The starting design was a nanobody modelled against an FDX-ACB domain-containing protein from Alistipes. Its CDR3 lay along a target strand, while CDR1 and CDR2 met the acidic helix end and loop leading into that strand.

Target sequence: MYLCFICQSEWTMYGVRDRLSAVLRRLKVKYISEPFYPASCRKFSVPKSEPSEYGVEFHIRIDPDDPRRSEVRQAAQHIADAAEEVIRLDIRM

Starting nanobody: QVQLQESGGGLVQAGGSLRLSCAASGTLSRVRRRGWYRQAPGKERELVAGIYRSGRTEYADSVKGRFTISRDNAKNTVYLQMNSLKPEDTAVYYCAVRKLVLSGDKGPGTYWGQGTQVTVSS

The two are predicted to dock like this:
Amino acid sequence: MYLCFICQSEWTMYGVRDRLSAVLRRLKVKYISEPFYPASCRKFSVPKSEPSEYGVEFHIRIDPDDPRRSEVRQAAQHIADAAEEVIRLDIRM
Amino acid sequence: QVQLQESGGGLVQAGGSLRLSCAASGTLSRVRRRGWYRQAPGKERELVAGIYRSGRTEYADSVKGRFTISRDNAKNTVYLQMNSLKPEDTAVYYCAVRKLVLSGDKGPGTYWGQGTQVTVSS
């Protein structure tokens, strides 16, 4: 499972990284996260991002039929909806 | 799905003031930021000022203390008050709306106005 937040500020990017990481640890799901800047350096992932935007990618180890996939997706959507500086959320199952 | 109409640009002497307006219509759900960008000839478009859903504001360092962004939610209009204008503020100013983009969304992340010329003479 791949998941990416695009954020307007570095502070918000680290904030959403930490919030989703806490959810993944609570669910006992293995993952890695990778901050990146500028978001335009990942052109394939974020073709319409602005050069001043910050990103964080999550690579989440979870089986396709695991019910925790839906819980992770819902948590990520809630984090993005709540954080006014989150510009984009990409989720690839 | 968002339409933006800018007004208030023009020619002004250094030290002068202008007020830009941007009326928005259409679907305004999941708007994260409304604001103003500018683009001078031969330069990249840059954020000048933004206002978030909460009312929080942000400014480029080059305009802090001189420019003020504000809104009128009843009119779906955002304003940029530009004071103490300098020749380096000369640019085309674009109103913009930045929306949250989720996987599967077909619309653009940013909606743009047509732009209004601001020229500051020395």

Residues are numbered sequentially along each chain, not by an antibody scheme. The binder's Arg30, Arg32 and Arg56 formed salt bridges with the patch made by target Asp81, Glu84 and Glu85, and its Arg33 and Arg98 paired with target Glu50 and Glu53. Binder Val101 and Ser103 hydrogen-bonded, backbone to backbone, with the strand at target Ile87 and Leu89. All structures and binding outcomes here were computed, and none was measured. Each variant was compared with its parent, the best design up to that point.

Tyr52Thr, in CDR2, left predicted affinity about the same. The tyrosine had rested against target Glu84 and Glu85, whereas threonine touched only Glu84 but also hydrogen-bonded to it. The new bond may have offset the lost packing. The starting design remained the parent.

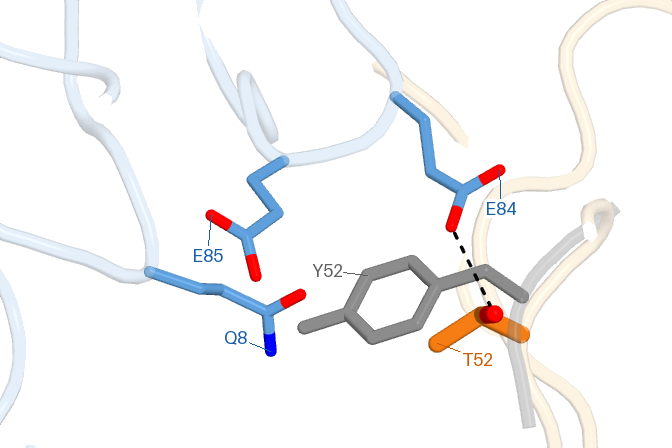
Tyr52Thr beside target Gln8, Glu84 and Glu85, with the old side chain gray, the new one orange and target residues blue. Only one of the repeated predictions is pictured each time, with dashes for its possible hydrogen bonds; the text follows the consensus of the predictions, so the two can differ.

Leu100Gln, in CDR3, gave a predicted loss. Leucine had nestled against target Val86, Ile87 and Arg88, and the glutamine variant could not be placed with confidence. A polar amide is probably a poor substitute for hydrocarbon against valine and isoleucine.

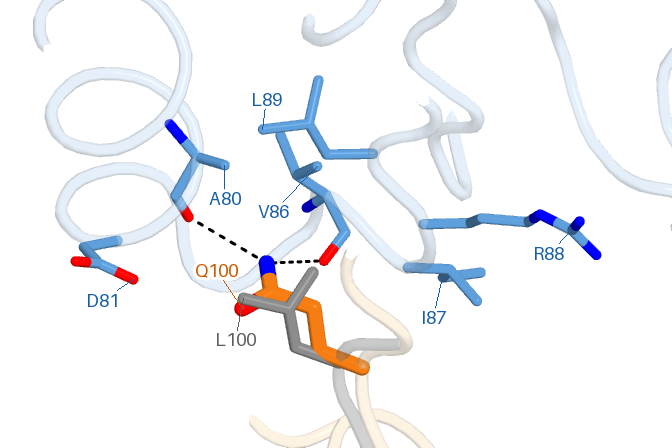
Leu100Gln with target Ala80, Asp81 and Val86 through Leu89.

With Ser103Leu, further along CDR3, predicted affinity fell. Besides its main-chain pairing with target Leu89, serine had hydrogen-bonded to the backbone of target Ile91. No reliable pose emerged for the variant, but losing the hydroxyl or adding bulk beside the strand could account for the drop.

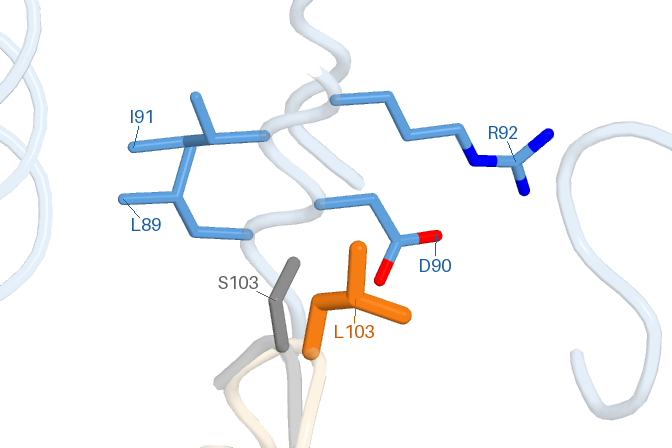
Ser103Leu with target Leu89, Asp90, Ile91 and Arg92.

Leu102Asn performed on a par with the parent in silico and was not kept. This CDR3 residue exchanged hydrophobic contact with target Leu89 for a hydrogen bond to target Gln77, suggesting that the position can use either kind of partner.

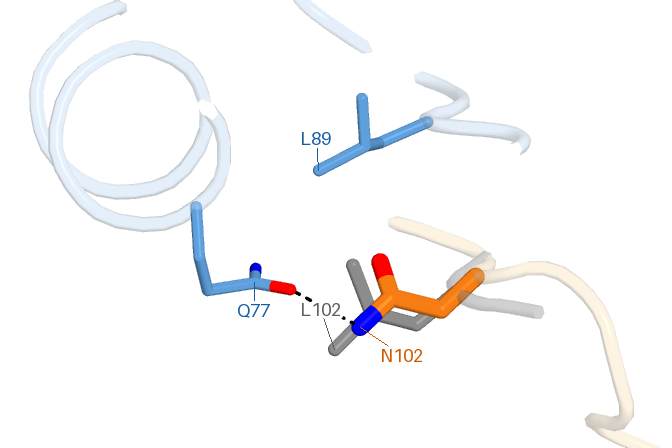
Leu102Asn with target Gln77 and Leu89.

Leu100Ile decreased predicted affinity. The variant's placement was uncertain, so the fate of the packing against target Val86, Ile87 and Arg88 is unknown. Isoleucine matches leucine in size and is also hydrophobic, but it branches nearer the backbone, so shape seems to matter here.

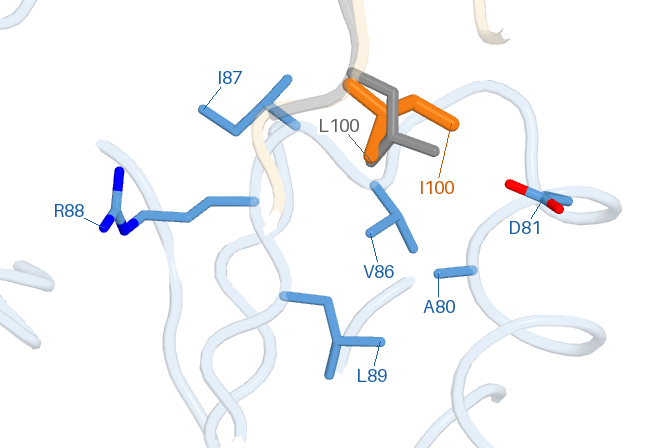
Leu100Ile with target Ala80, Asp81 and Val86 through Leu89.

Tyr52Arg produced a predicted gain and became the parent. Arginine gave up the ring's contact with target Glu85, stayed against Glu84, and hydrogen-bonded to the Glu84 backbone and to target Gln8. Elsewhere, binder Arg98 picked up a salt bridge with target Glu50. A long side chain with a positive, hydrogen-bonding tip plausibly suits this acidic loop and reaches partners that threonine could not.

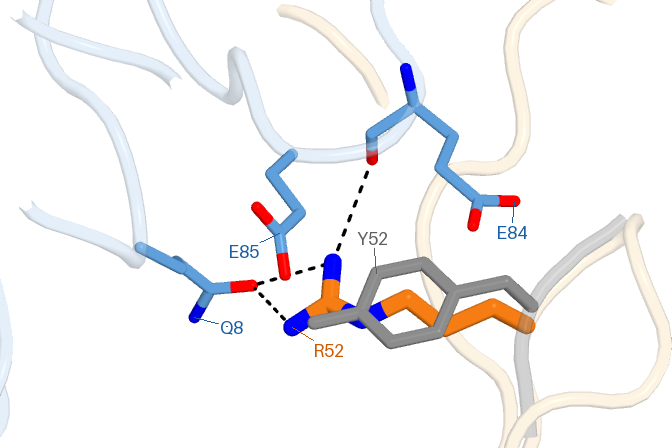
Tyr52Arg with target Gln8, Glu84 and Glu85.

Leu100Glu brought a large predicted loss. In the new parent, leucine lay against target Ala80 as well as Val86, Ile87 and Arg88. The variant had no dependable pose, but a carboxylate would likely be costly to bury there, especially near an already acidic patch.

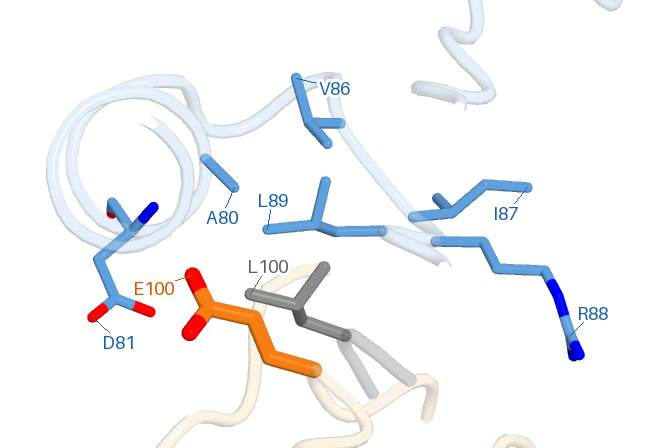
Leu100Glu laid onto the parent's pose, with target Ala80, Asp81 and Val86 through Leu89.

After Arg56Lys, in CDR2, predicted affinity fell sharply. Arginine had bridged to target Glu84 and Glu85, while lysine held no lasting contact. Binder Arg52 also shifted, gaining a salt bridge with target Glu85 but losing its bonds to Gln8 and the Glu84 backbone. Charge alone was apparently insufficient, perhaps because spanning neighbouring carboxylates takes arginine's broad guanidinium group.

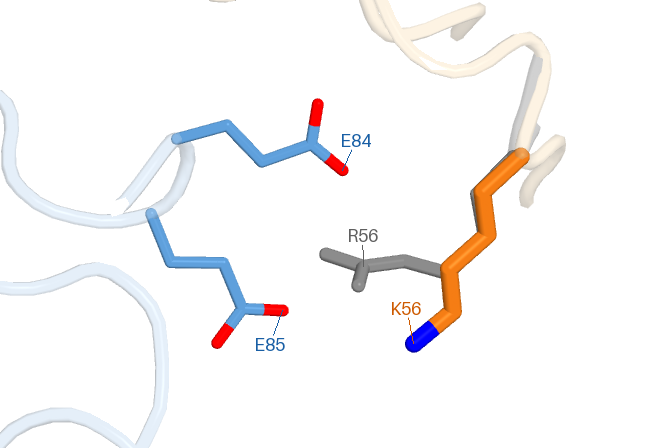
Arg56Lys with target Glu84 and Glu85.

Arg32Asn, in CDR1, underperformed badly in silico. Arginine had hydrogen-bonded to the target backbone at Ala80, Asp81 and Val86 and leaned on Glu84 and Ile87. Asparagine, probably too short to span the site, retained only the Val86 bond. Binder Arg52 again traded its hydrogen bonds for a bridge to target Glu85, and binder Arg56 lost its bridge to target Glu84.

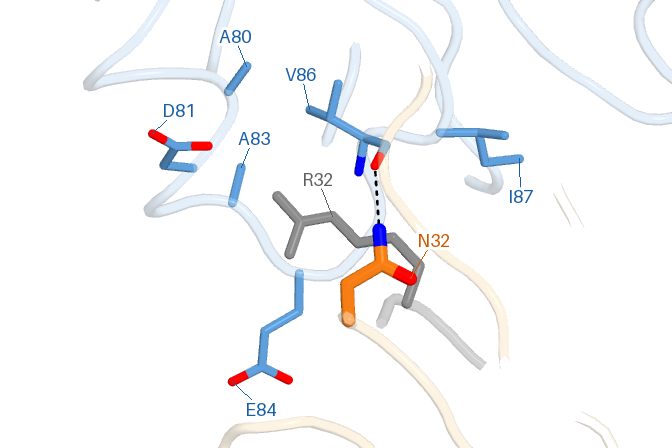
Arg32Asn with target Ala80, Asp81, Ala83, Glu84, Val86 and Ile87.

Arg30Thr, also in CDR1, greatly decreased predicted affinity. It removed the side chain that had formed a salt bridge with Asp81 on the target helix, and the complex was no longer modelled confidently. That charge pair, which short, neutral threonine cannot make, may help anchor CDR1.

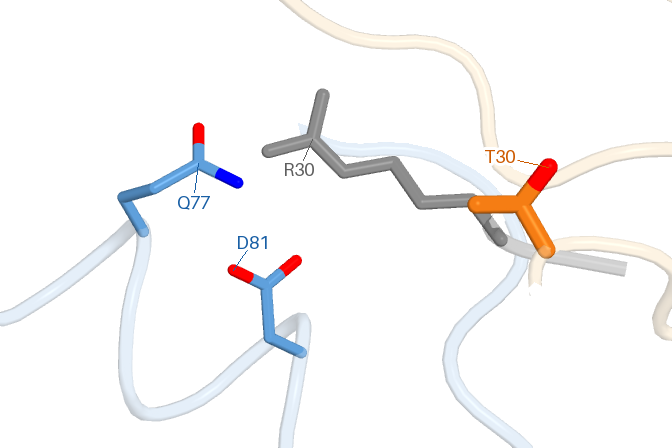
Arg30Thr with target Gln77 and Asp81.

For Arg56His, the result was a large predicted loss. No trustworthy arrangement replaced the salt bridges to target Glu84 and Glu85. Histidine is shorter and mostly uncharged at neutral pH, so this result and the lysine variant together suggest a need for both arginine's charge and its geometry.

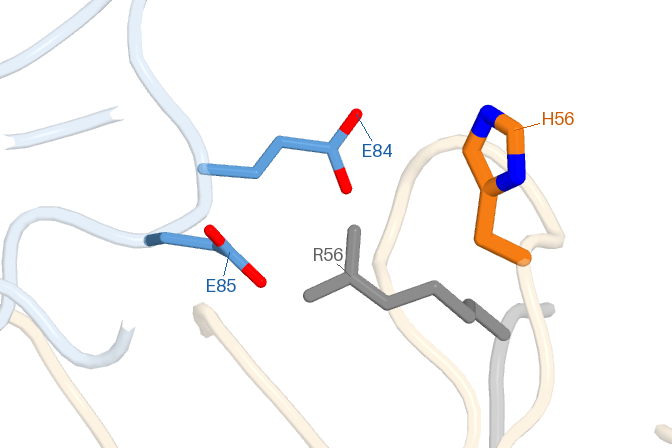
Arg56His with target Glu84 and Glu85.

Leu100Asn sent predicted affinity steeply down and left the binding mode unresolved. Asparagine branches at the same point as leucine but is polar, so a similar outline apparently could not replace hydrophobic packing against target Ala80 and Val86 through Arg88.

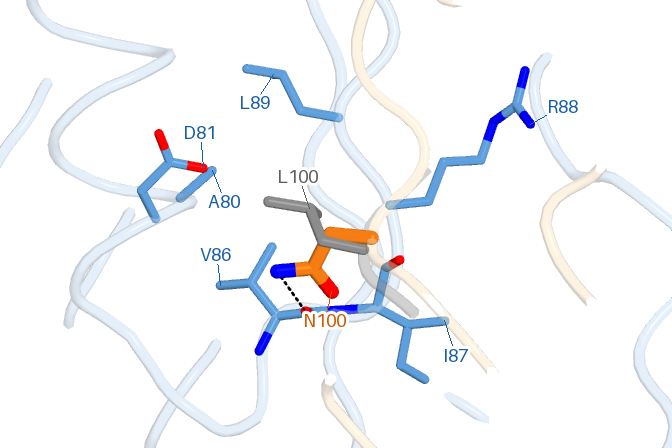
Leu100Asn with target Ala80, Asp81 and Val86 through Leu89.

Leu100Phe underperformed the parent by a wide margin in silico. Without a convincing pose the cause is uncertain, though the rigid ring may not fit where leucine met the target helix and strand. Taken with isoleucine and the polar replacements, it points to a site selective for both shape and hydrophobicity.

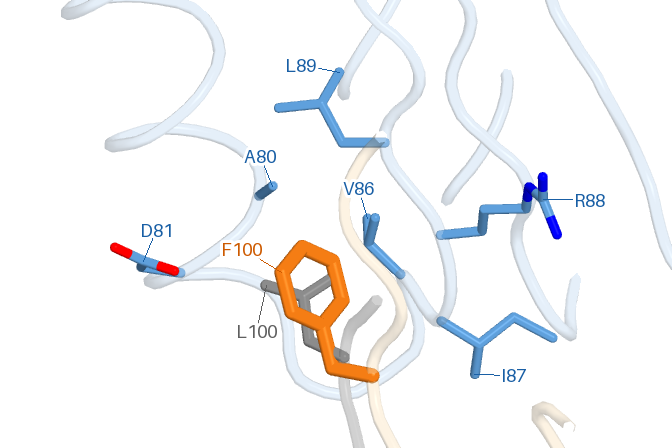
Leu100Phe with target Ala80, Asp81 and Val86 through Leu89.

With Arg32Lys, predicted affinity rose, and the mutation joined Tyr52Arg in the parent. Lysine preserved the hydrogen bonds to the target backbone at Ala80, Asp81 and Val86 and the packing against Glu84 and Ile87. It added a backbone bond at target Ala83 and packing against Val86. Carbonyl oxygens are exposed where a helix ends, and lysine's compact ammonium tip probably fits among them more neatly than arginine's, with the reach that asparagine lacked.

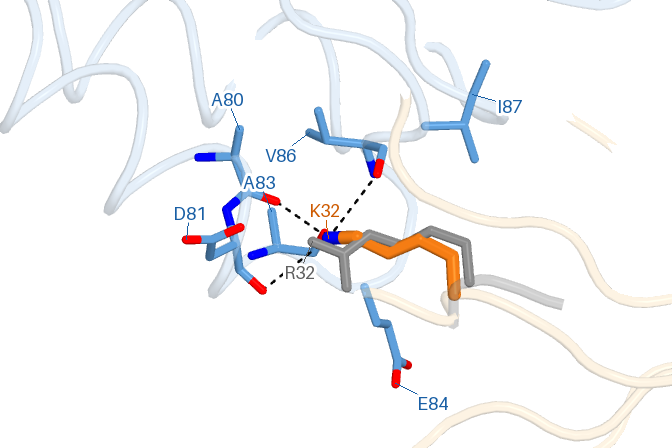
Arg32Lys with target Ala80, Asp81, Ala83, Glu84, Val86 and Ile87.

Gly109Phe, in CDR3, caused a large predicted loss. Glycine had made no persistent contact with the target, and the variant could not be positioned reliably, so contacts do not explain the result. The loop may need glycine's flexibility or lack room for a ring.

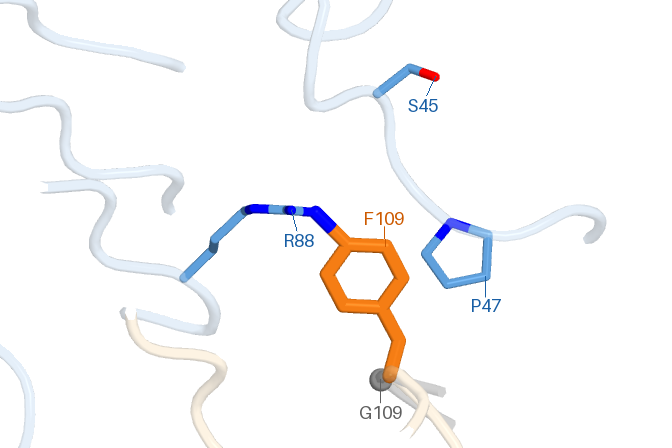
Gly109Phe with target Ser45, Pro47 and Arg88.

Arg98Leu, near the start of CDR3, increased predicted affinity and was kept. Arginine had formed salt bridges with target Glu50 and Glu53 and touched Ile87. Leucine gave up the bridges and packed against Glu50 and Ile87, while the binder's framework Trp112 came into contact with target Ser49. Closer packing may have outweighed the lost charge pairs, particularly as binder Arg33 still partnered target Glu50.

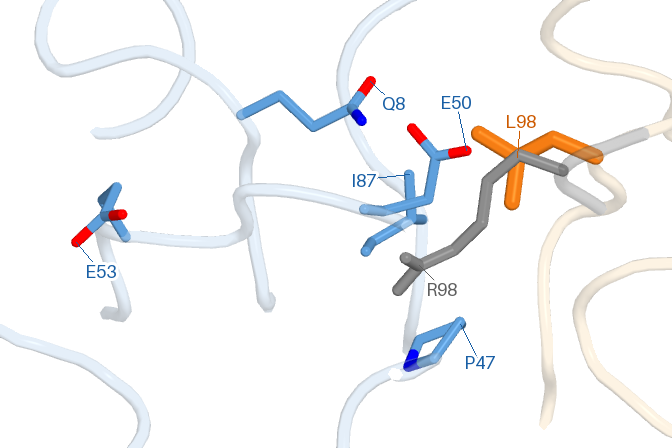
Arg98Leu with target Gln8, Pro47, Glu50, Glu53 and Ile87.

The best design overall was Arg32Lys + Tyr52Arg + Arg98Leu. It far outperformed the starting nanobody in silico, although its interface was predicted with only moderate confidence.

Final nanobody: QVQLQESGGGLVQAGGSLRLSCAASGTLSRVKRRGWYRQAPGKERELVAGIRRSGRTEYADSVKGRFTISRDNAKNTVYLQMNSLKPEDTAVYYCAVLKLVLSGDKGPGTYWGQGTQVTVSS

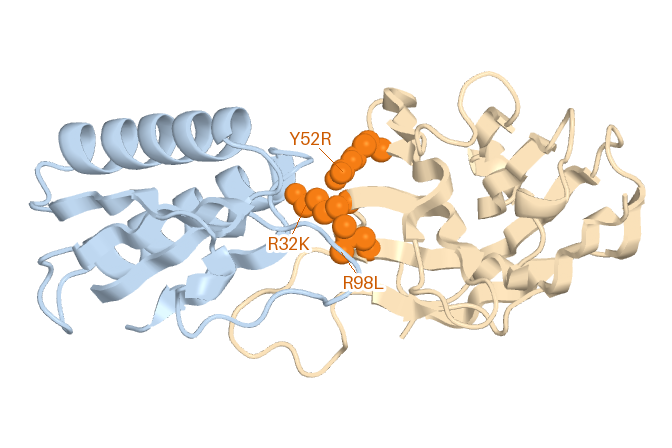
The final complex, with the target pale blue, the binder pale orange and the Arg32Lys, Tyr52Arg and Arg98Leu side chains as orange spheres.

Around the target's acidic helix end and loop, the predictions favor positive side chains matched to each site. That means lysine at binder position 32 for the target's backbone carbonyls, arginine at 52 for target Gln8 and Glu84, and arginine at 56 for target Glu84 and Glu85. Arginine was also preferred to threonine at binder position 30, although in the final model it was binder Arg53 that bridged to target Asp81.

Along the target strand, they favor backbone pairing through binder Val101 and Ser103, with leucine at 100 against target Ala80 and Val86 through Arg88. Binder position 102 accepted either leucine or asparagine. Near target Glu50 and Ile87, they favor leucine at binder position 98, with the binder's Arg33 and Tyr37 supplying polar partners for the glutamate. In the binder, they argue against polar, differently branched or aromatic residues at 100, a short side chain at 32, lysine or histidine at 56, and bulky hydrophobic replacements for Ser103 or Gly109.